The binder covered a surface of thioredoxin reductase (NADPH) made up of a tryptophan-bearing loop, the helix that follows it, and several neighbouring loops rich in polar side chains. It was a helical minibinder of 84 residues, and each candidate made one change to the parent sequence, meaning the best design up to that point. Every structure and binding outcome here was computed, not measured.

Target sequence: MKTEKLVVYGAPWCGDCVRAKHILNKNSVPHTWIDISEDEEAVAKVKDINEGRQIIPTLIFPDGSVLVEPSNSELLKKLDALSMI

Starting binder: SRMALFRASIKRIAEIIRKHYPSPEYEEEIRHAARYFAEFLVLRSADEAIEGAETEIKTAKRDRARGMAQDLLAHAREVKVILQ

Modelled complex:
């Protein structure tokens, strides 16, 4: 767990991904977007994190911690805790 | 034509997303998401777009996300019929 960027797993049909990306963009948080729609390894990663379920958005933070389908408040609190905002 | 359907689908999908996420501050993200879904649906694979929306309906934690996925599924099915 070194200086990795925030990684966001998502898909084209994902409304909460729209909302999460807005929070990240509004707060100028750099992030890598990974589209699971044709990436079987990305799907496998998301399912591994989520006990076999394909739940998005799944966000992996630079310290290795994870948020899954967070509210705006949960996401902002996490970003603040990691000094990313 | 397929390009005309693509452009119409972008517009329809953006309207669907705005319905469920109505804040004007989301507009840039909505535009990107609508184009992204329309490319997937119209230009790549309607079957996979339908399956993706169905999965979101089953897995979304929030009613708003599920409601949007239901509206996207209905649109995706209409587009699939047109493409056939």
């Amino acid at each position: 767990m070194k200086t990795e960027k925030l990684v966001v797993y998502g898909a084209p049909w994902c409304g909460d991904c729209v909302r999460a990306k807005h929070i990240l963009n509004k707060n100028s948080v750099p992030h890598t977007w990974i589209d699971i729609s044709e990436d079987e390894e990305a799907v496998a990663k998301v399912k591994d994190i989520n006990e076999g379920r394909q739940i998005i958005p799944t966000l992996i933070f630079p310290d290795g911690s994870v948020l899954v389908e967070p509210s705006n408040s949960e996401l902002l609190k996490k970003l603040d805790a990691l000094s990313m905002i | 034509s397929r390009m005309a359907l693509f452009r119409a689908s972008i517009k329809r999908i953006a309207e669907i997303i705005r319905k469920h996420y109505p804040s004007p501050e989301y507009e840039e993200e909505i535009r990107h998401a609508a184009r992204y879904f329309a490319e997937f649906l119209v230009l790549r694979s309607a079957d996979e777009a339908i399956e993706g929306a169905e999965t979101e309906i089953k897995t979304a934690k929030r009613d708003r996300a599920r409601g949007m996925a239901q509206d996207l599924l209905a649109h995706a099915r209409e587009v699939k019929v047109i493409l056939q």

## Lysine 61 to isoleucine

In a binder loop, Lys61 lay against the target's Glu69 and hydrogen-bonded to it and to the backbone of Val68. The isoleucine variant was predicted to bind less avidly than the parent sequence and was dropped. Its placement on the target was uncertain, but a branched hydrocarbon is plausibly a poorer neighbour for glutamate than a flexible, positive lysine.

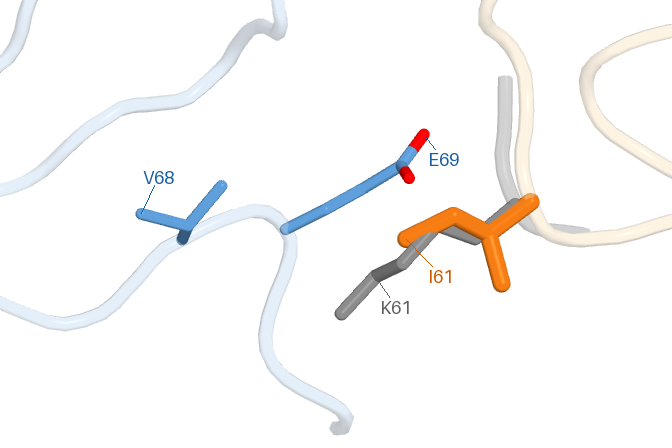
Lysine 61 to isoleucine, overlaid on the parent's pose, with the old side chain gray, the new one orange, and target residues Val68 and Glu69 blue. Here and below, any dashes link polar atoms that lie close in one sampled model; the description keeps to bonds found in a majority of the models.

## Isoleucine 17 to methionine

Ile17, in the binder's first helix, had no consistent contact with the target. The predicted effect of methionine here was much stronger binding, and this candidate became the parent sequence.

Met17 only grazed the target's Pro12. Elsewhere, binder Glu56 settled against target Cys14, and binder Arg64 no longer sat near the like-charged target Arg19, while binder Tyr21 and Phe40 lost contacts with the target's Asp16 backbone and Pro12, respectively. Flexible methionine may have let the helices settle differently, though its own contact does not explain so large a gain.

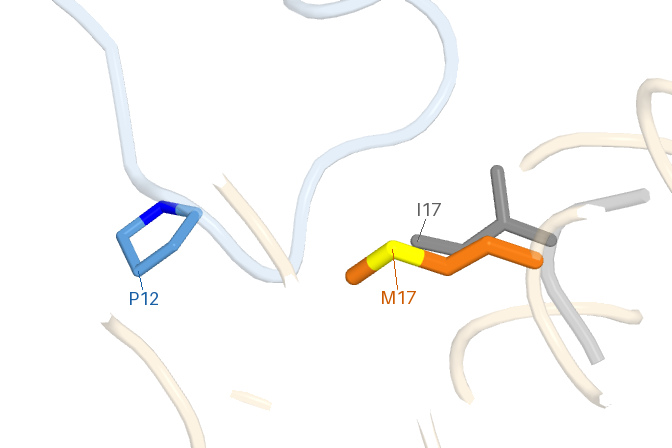
Isoleucine 17 to methionine, beside target Pro12.

## Arginine 62 to serine

The binder's loop residue Arg62 formed a salt bridge with target Asp16 and a hydrogen bond to the Glu69 backbone, while resting against the target's positive Arg19. Serine worsened predicted binding sharply, so arginine stayed. No reliable complex emerged, suggesting that the salt bridge and long reach were worth more than relief from a nearby like charge.

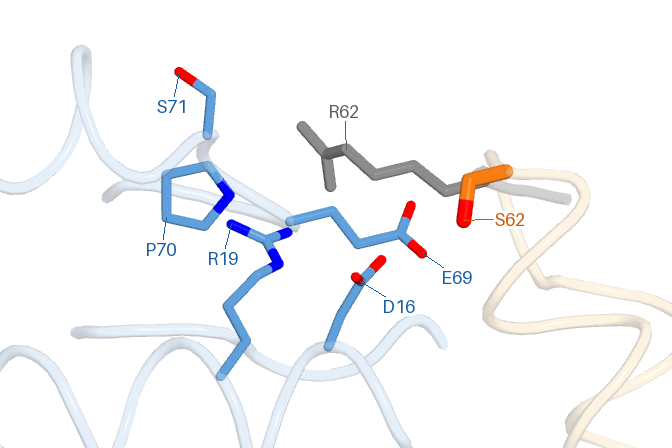
Arginine 62 to serine, overlaid on the parent's pose, with target Asp16, Arg19 and Glu69.

## Alanine 60 to leucine

Ala60, in the same binder loop, just brushed target Glu69. With leucine, the binder ranked far below the parent sequence in predicted binding, and the change was discarded. The variant could not be placed with confidence. A bulky, nonpolar side chain may have crowded the loop where it meets the target.

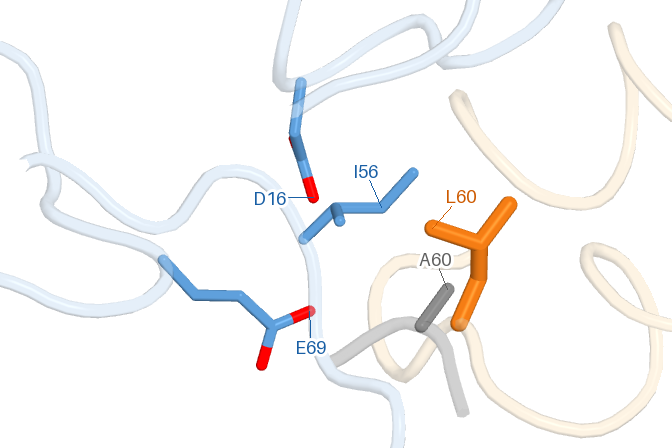
Alanine 60 to leucine, with target Asp16, Ile56 and Glu69.

## Tyrosine 36 to lysine

From the binder's second helix, Tyr36 leaned on target Pro12 and Asp35 and hydrogen-bonded to Asp35 and Glu38. In the prediction, lysine made binding much stronger, and it joined Met17 in the parent sequence.

Lys36 kept the Pro12 contact and formed a salt bridge with Glu38, which gave up its bridge to binder Arg44 and its contact with binder Phe40. Binder Met68 also reached target Cys14. Lysine probably suits this spot because its carbon chain can lie along the proline while its charged tip meets an acidic loop.

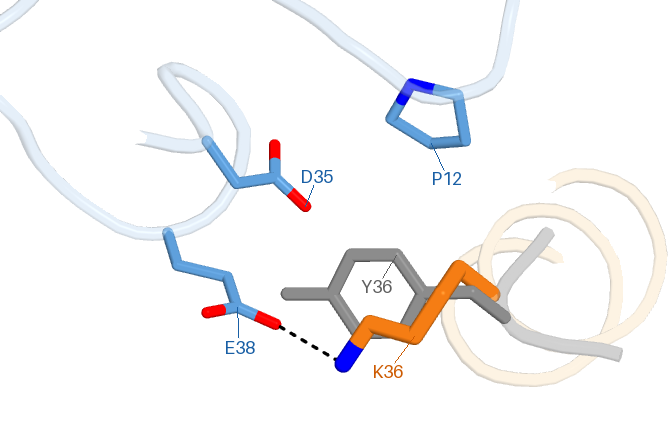
Tyrosine 36 to lysine, with target Pro12, Asp35 and Glu38.

## Tyrosine 26 to glutamate

Tyr26, early in the binder's second helix, nestled against Arg19 and His22 on the target's helix. With glutamate there, predicted affinity fell steeply, and tyrosine was retained. No convincing bound arrangement was found. An acid might seem a natural partner for arginine, but the broad aromatic surface apparently mattered more.

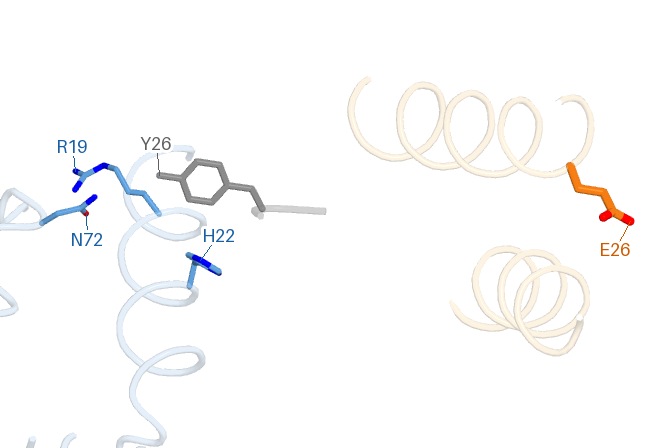
Tyrosine 26 to glutamate, overlaid on the parent's pose, with target Arg19, His22 and Asn72.

## Alanine 33 to aspartate

Further along that binder helix, Ala33 touched target Pro12. The aspartate variant was expected to bind about as well as the parent sequence and was not adopted. Asp33 kept the proline contact and added a salt bridge to target Lys21, while binder Tyr26 picked up target Val18. The cost of stripping water from the new charge may have cancelled these gains.

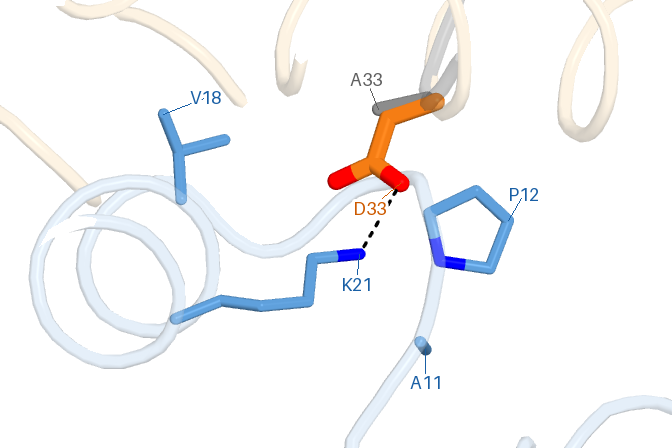
Alanine 33 to aspartate, with target Ala11, Pro12, Val18 and Lys21.

## Phenylalanine 40 to leucine

Phe40, also in the binder's second helix, rested on target Trp13 and Ser37. The computed effect of leucine was stronger binding, and it was carried forward with Met17 and Lys36.

Leu40 touched only Trp13, and binder Ala33 lost its contact with target Pro12. A smaller hydrophobic side chain may fit more comfortably beside the tryptophan, but the contacts alone do not account for the improvement.

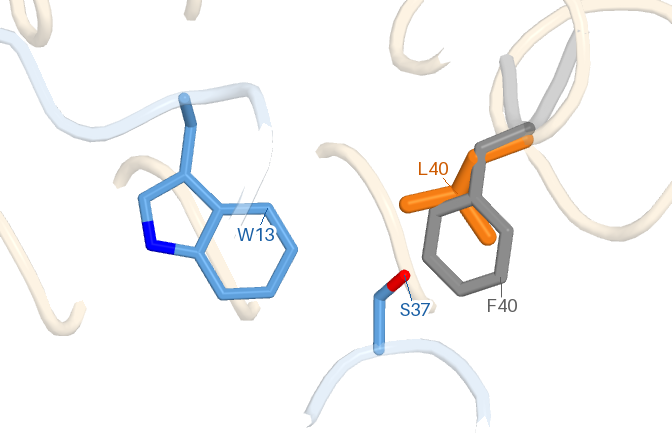
Phenylalanine 40 to leucine, with target Trp13 and Ser37.

## Glutamate 25 to aspartate

Near the start of the second helix, binder Glu25 lay against target His22 and hydrogen-bonded to it through both backbone and side chain. Aspartate left predicted binding essentially alone, and the parent sequence stood. The shorter residue kept only the backbone bond, while binder Tyr21 gained one to the backbone of target Gly15. Either that compensated, or the glutamate side chain had contributed little.

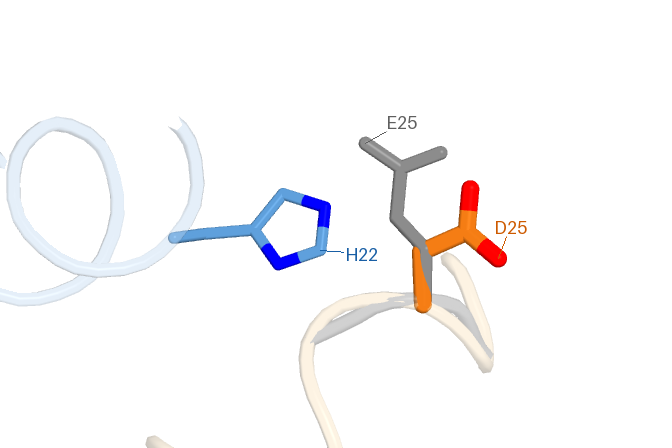
Glutamate 25 to aspartate, beside target His22.

## Threonine 59 to asparagine

Thr59, in the binder's third helix, made a hydrogen bond to the backbone of target Gln54. With asparagine, the binder ranked alongside the parent sequence in modelled binding, so threonine remained. Asn59 bonded to the same backbone, one small polar side chain apparently standing in for another.

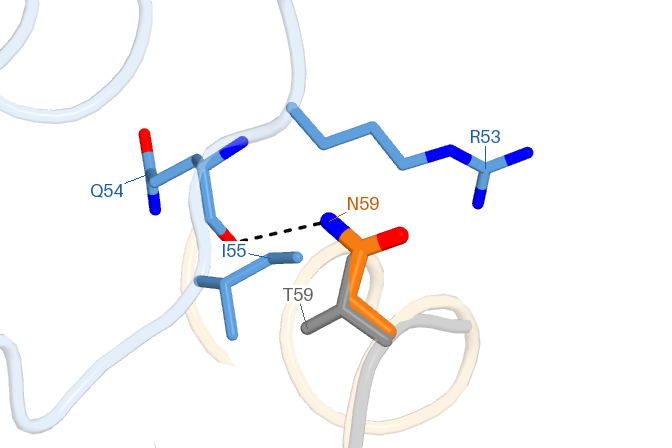
Threonine 59 to asparagine, with target Arg53, Gln54 and Ile55.

## Tyrosine 26 to glutamine

The binder's Tyr26 still lay across target Arg19 and His22. On this prediction, glutamine made binding far weaker, and it was rejected. The variant had no dependable position on the target. Since a neutral replacement suffered as the acidic one had, loss of the ring is a likelier cause than charge.

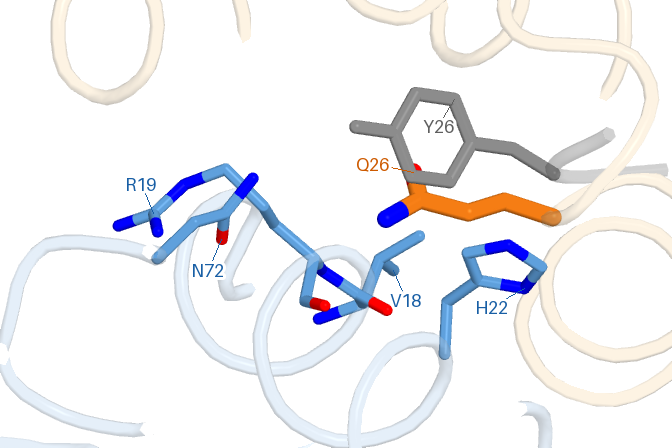
Tyrosine 26 to glutamine, overlaid on the parent's pose, with target Val18, Arg19, His22 and Asn72.

## Lysine 58 to tyrosine

Lys58, in the binder's third helix, made only glancing contact with target Arg53. With tyrosine, computed affinity roughly matched that of the parent sequence, which was kept. Tyr58 found no lasting partner on the target, as would be expected at the fringe of an interface.

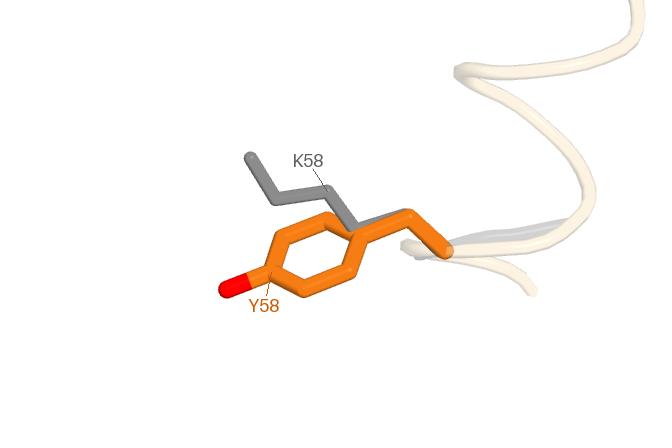
Lysine 58 to tyrosine, with no target residue near enough to be drawn.

## Tyrosine 21 to phenylalanine

In the loop after the binder's first helix, Tyr21 sat against target Gly15. The phenylalanine variant was predicted to bind about as avidly as the parent sequence and was set aside. Phe21 preserved the glycine contact, which suggests that the ring was sufficient and the hydroxyl dispensable.

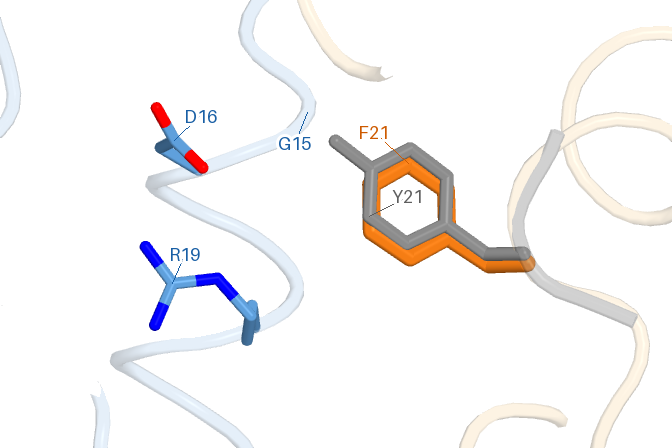
Tyrosine 21 to phenylalanine, with target Gly15, Asp16 and Arg19.

## Glutamate 29 to asparagine

Glu29, in the binder's second helix, pressed against target Lys21 and His22 and hydrogen-bonded to His22 and Asn25. The modelled effect of asparagine was much weaker binding, so glutamate stayed. The complex was too uncertain to read contacts from. Asparagine is both shorter and uncharged, and either difference could have disrupted this polar network.

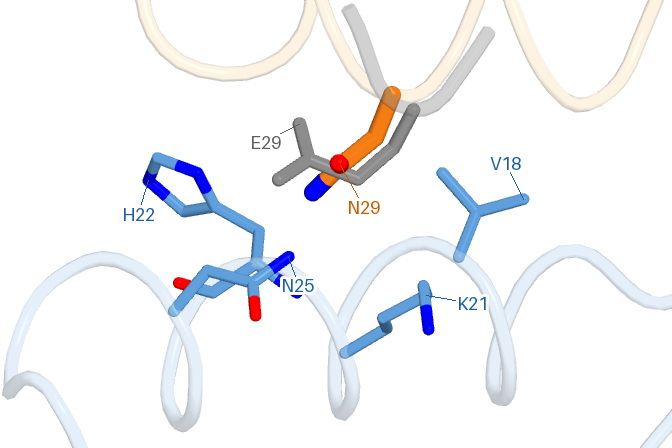
Glutamate 29 to asparagine, with target Val18, Lys21, His22 and Asn25.

## Arginine 62 to serine, with Lys36 and Leu40 present

In the current parent sequence, Arg62 still bridged to target Asp16 and bonded to the Glu69 backbone, close to target Arg19. Serine again worsened predicted binding, though less severely, and was not kept. This time a complex could be modelled, with Ser62 hydrogen-bonded to Asp16. That bond was probably a poor exchange for the salt bridge and the link to Glu69.

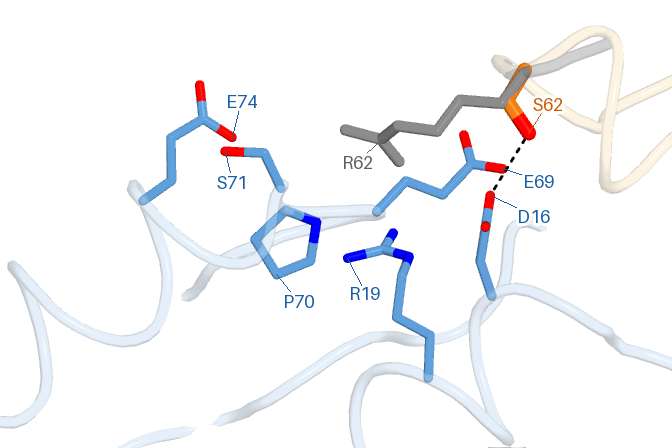
Arginine 62 to serine, with target residues including Asp16, Arg19 and Glu69.

## Threonine 59 to tryptophan

Binder Thr59 still held its hydrogen bond to the backbone of target Gln54. In the prediction, tryptophan made no appreciable difference to binding, and the parent sequence was unchanged. Trp59 gave up the bond and spread across target Arg53, Gln54 and Ile55. The broader contact seems to have roughly repaid the loss.

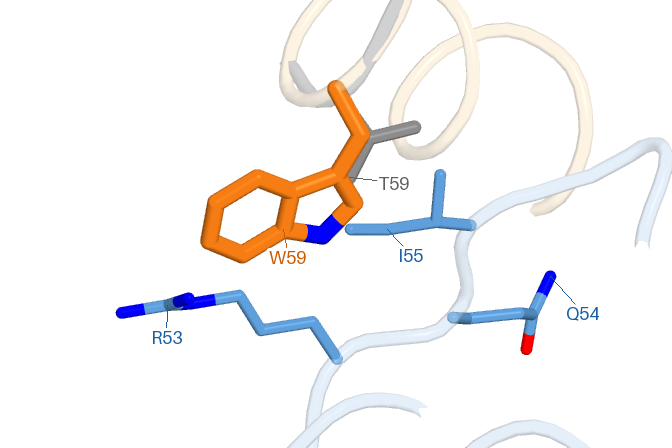
Threonine 59 to tryptophan, with target Arg53, Gln54 and Ile55.

## Alanine 60 to threonine

The binder's Ala60 remained in faint contact with target Glu69. With threonine, the binder was predicted to rank level with the parent sequence, so alanine stayed. Thr60 hydrogen-bonded to Glu69, and binder Tyr21 and Thr59 drew against target Arg19 and Gln54, respectively. However, binder Glu56 came close to target Glu69, and repulsion may have offset the gains. Being smaller and more polar than leucine probably made threonine easier to accommodate.

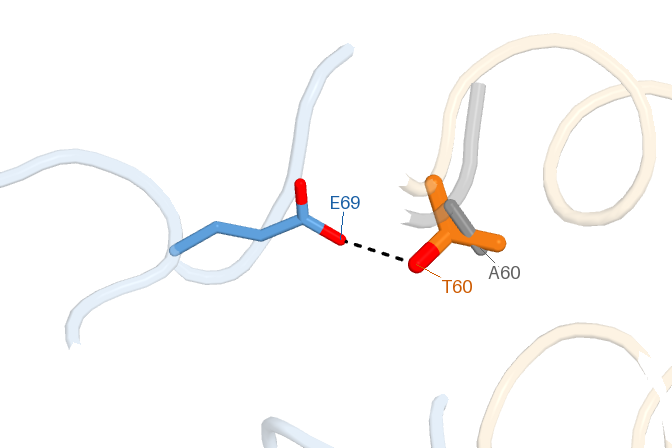
Alanine 60 to threonine, beside target Glu69.

## Glutamate 29 to glutamine

Binder Glu29 still engaged target Lys21, His22 and Asn25. With glutamine in its place, predicted affinity dropped far below that of the parent sequence, and the change was discarded. No trustworthy binding mode emerged. Glutamine has glutamate's reach, so the two amide variants together point to the carboxylate, which can accept hydrogen bonds at both oxygens and complement the nearby lysine.

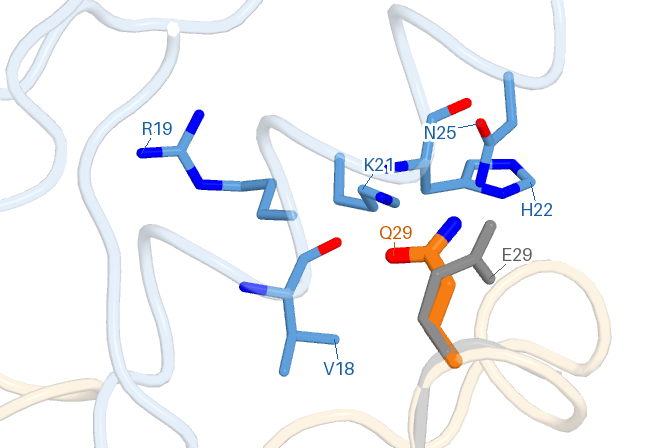
Glutamate 29 to glutamine, overlaid on the parent's pose, with target residues including Lys21, His22 and Asn25.

## What the target asks of a binder

The best design combined isoleucine 17 to methionine, tyrosine 36 to lysine and phenylalanine 40 to leucine, and was predicted to bind far better than the start.

Final binder: SRMALFRASIKRIAEIMRKHYPSPEYEEEIRHAARKFAELLVLRSADEAIEGAETEIKTAKRDRARGMAQDLLAHAREVKVILQ

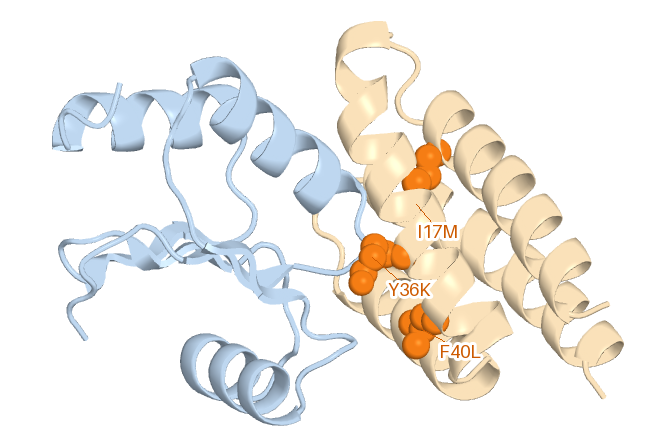
The whole final complex, with the target pale blue, the binder pale orange, and side chains that differ from the start as orange spheres.

In this confidently modelled complex, binder Phe37, Leu40, Gly52, Glu56, Met68 and Leu72 gathered around the target's stretch from Pro12 to Gly15, centred on Trp13. Of these, only position 40 was varied, and the predictions favored leucine over phenylalanine. They also favored lysine at binder position 36, between target Pro12 and Glu38, and methionine at 17, whose benefit was probably indirect.

Along the target's helix, the predictions favored keeping the binder's aromatic Tyr26 against Arg19 and His22, and its acidic Glu29 against Lys21, His22 and Asn25. In the binder loop facing target Asp16 and Glu69, they favored long, positive side chains at 61 and 62 and a small one at 60. Binder positions 21, 25, 33, 58 and 59 tolerated the changes tried, with no predicted gain even where contacts were added. On this computed evidence, the things to avoid are removing the ring at 26, neutralizing 29, putting hydrophobic bulk at 60, and giving up the basic side chains at 61 and 62.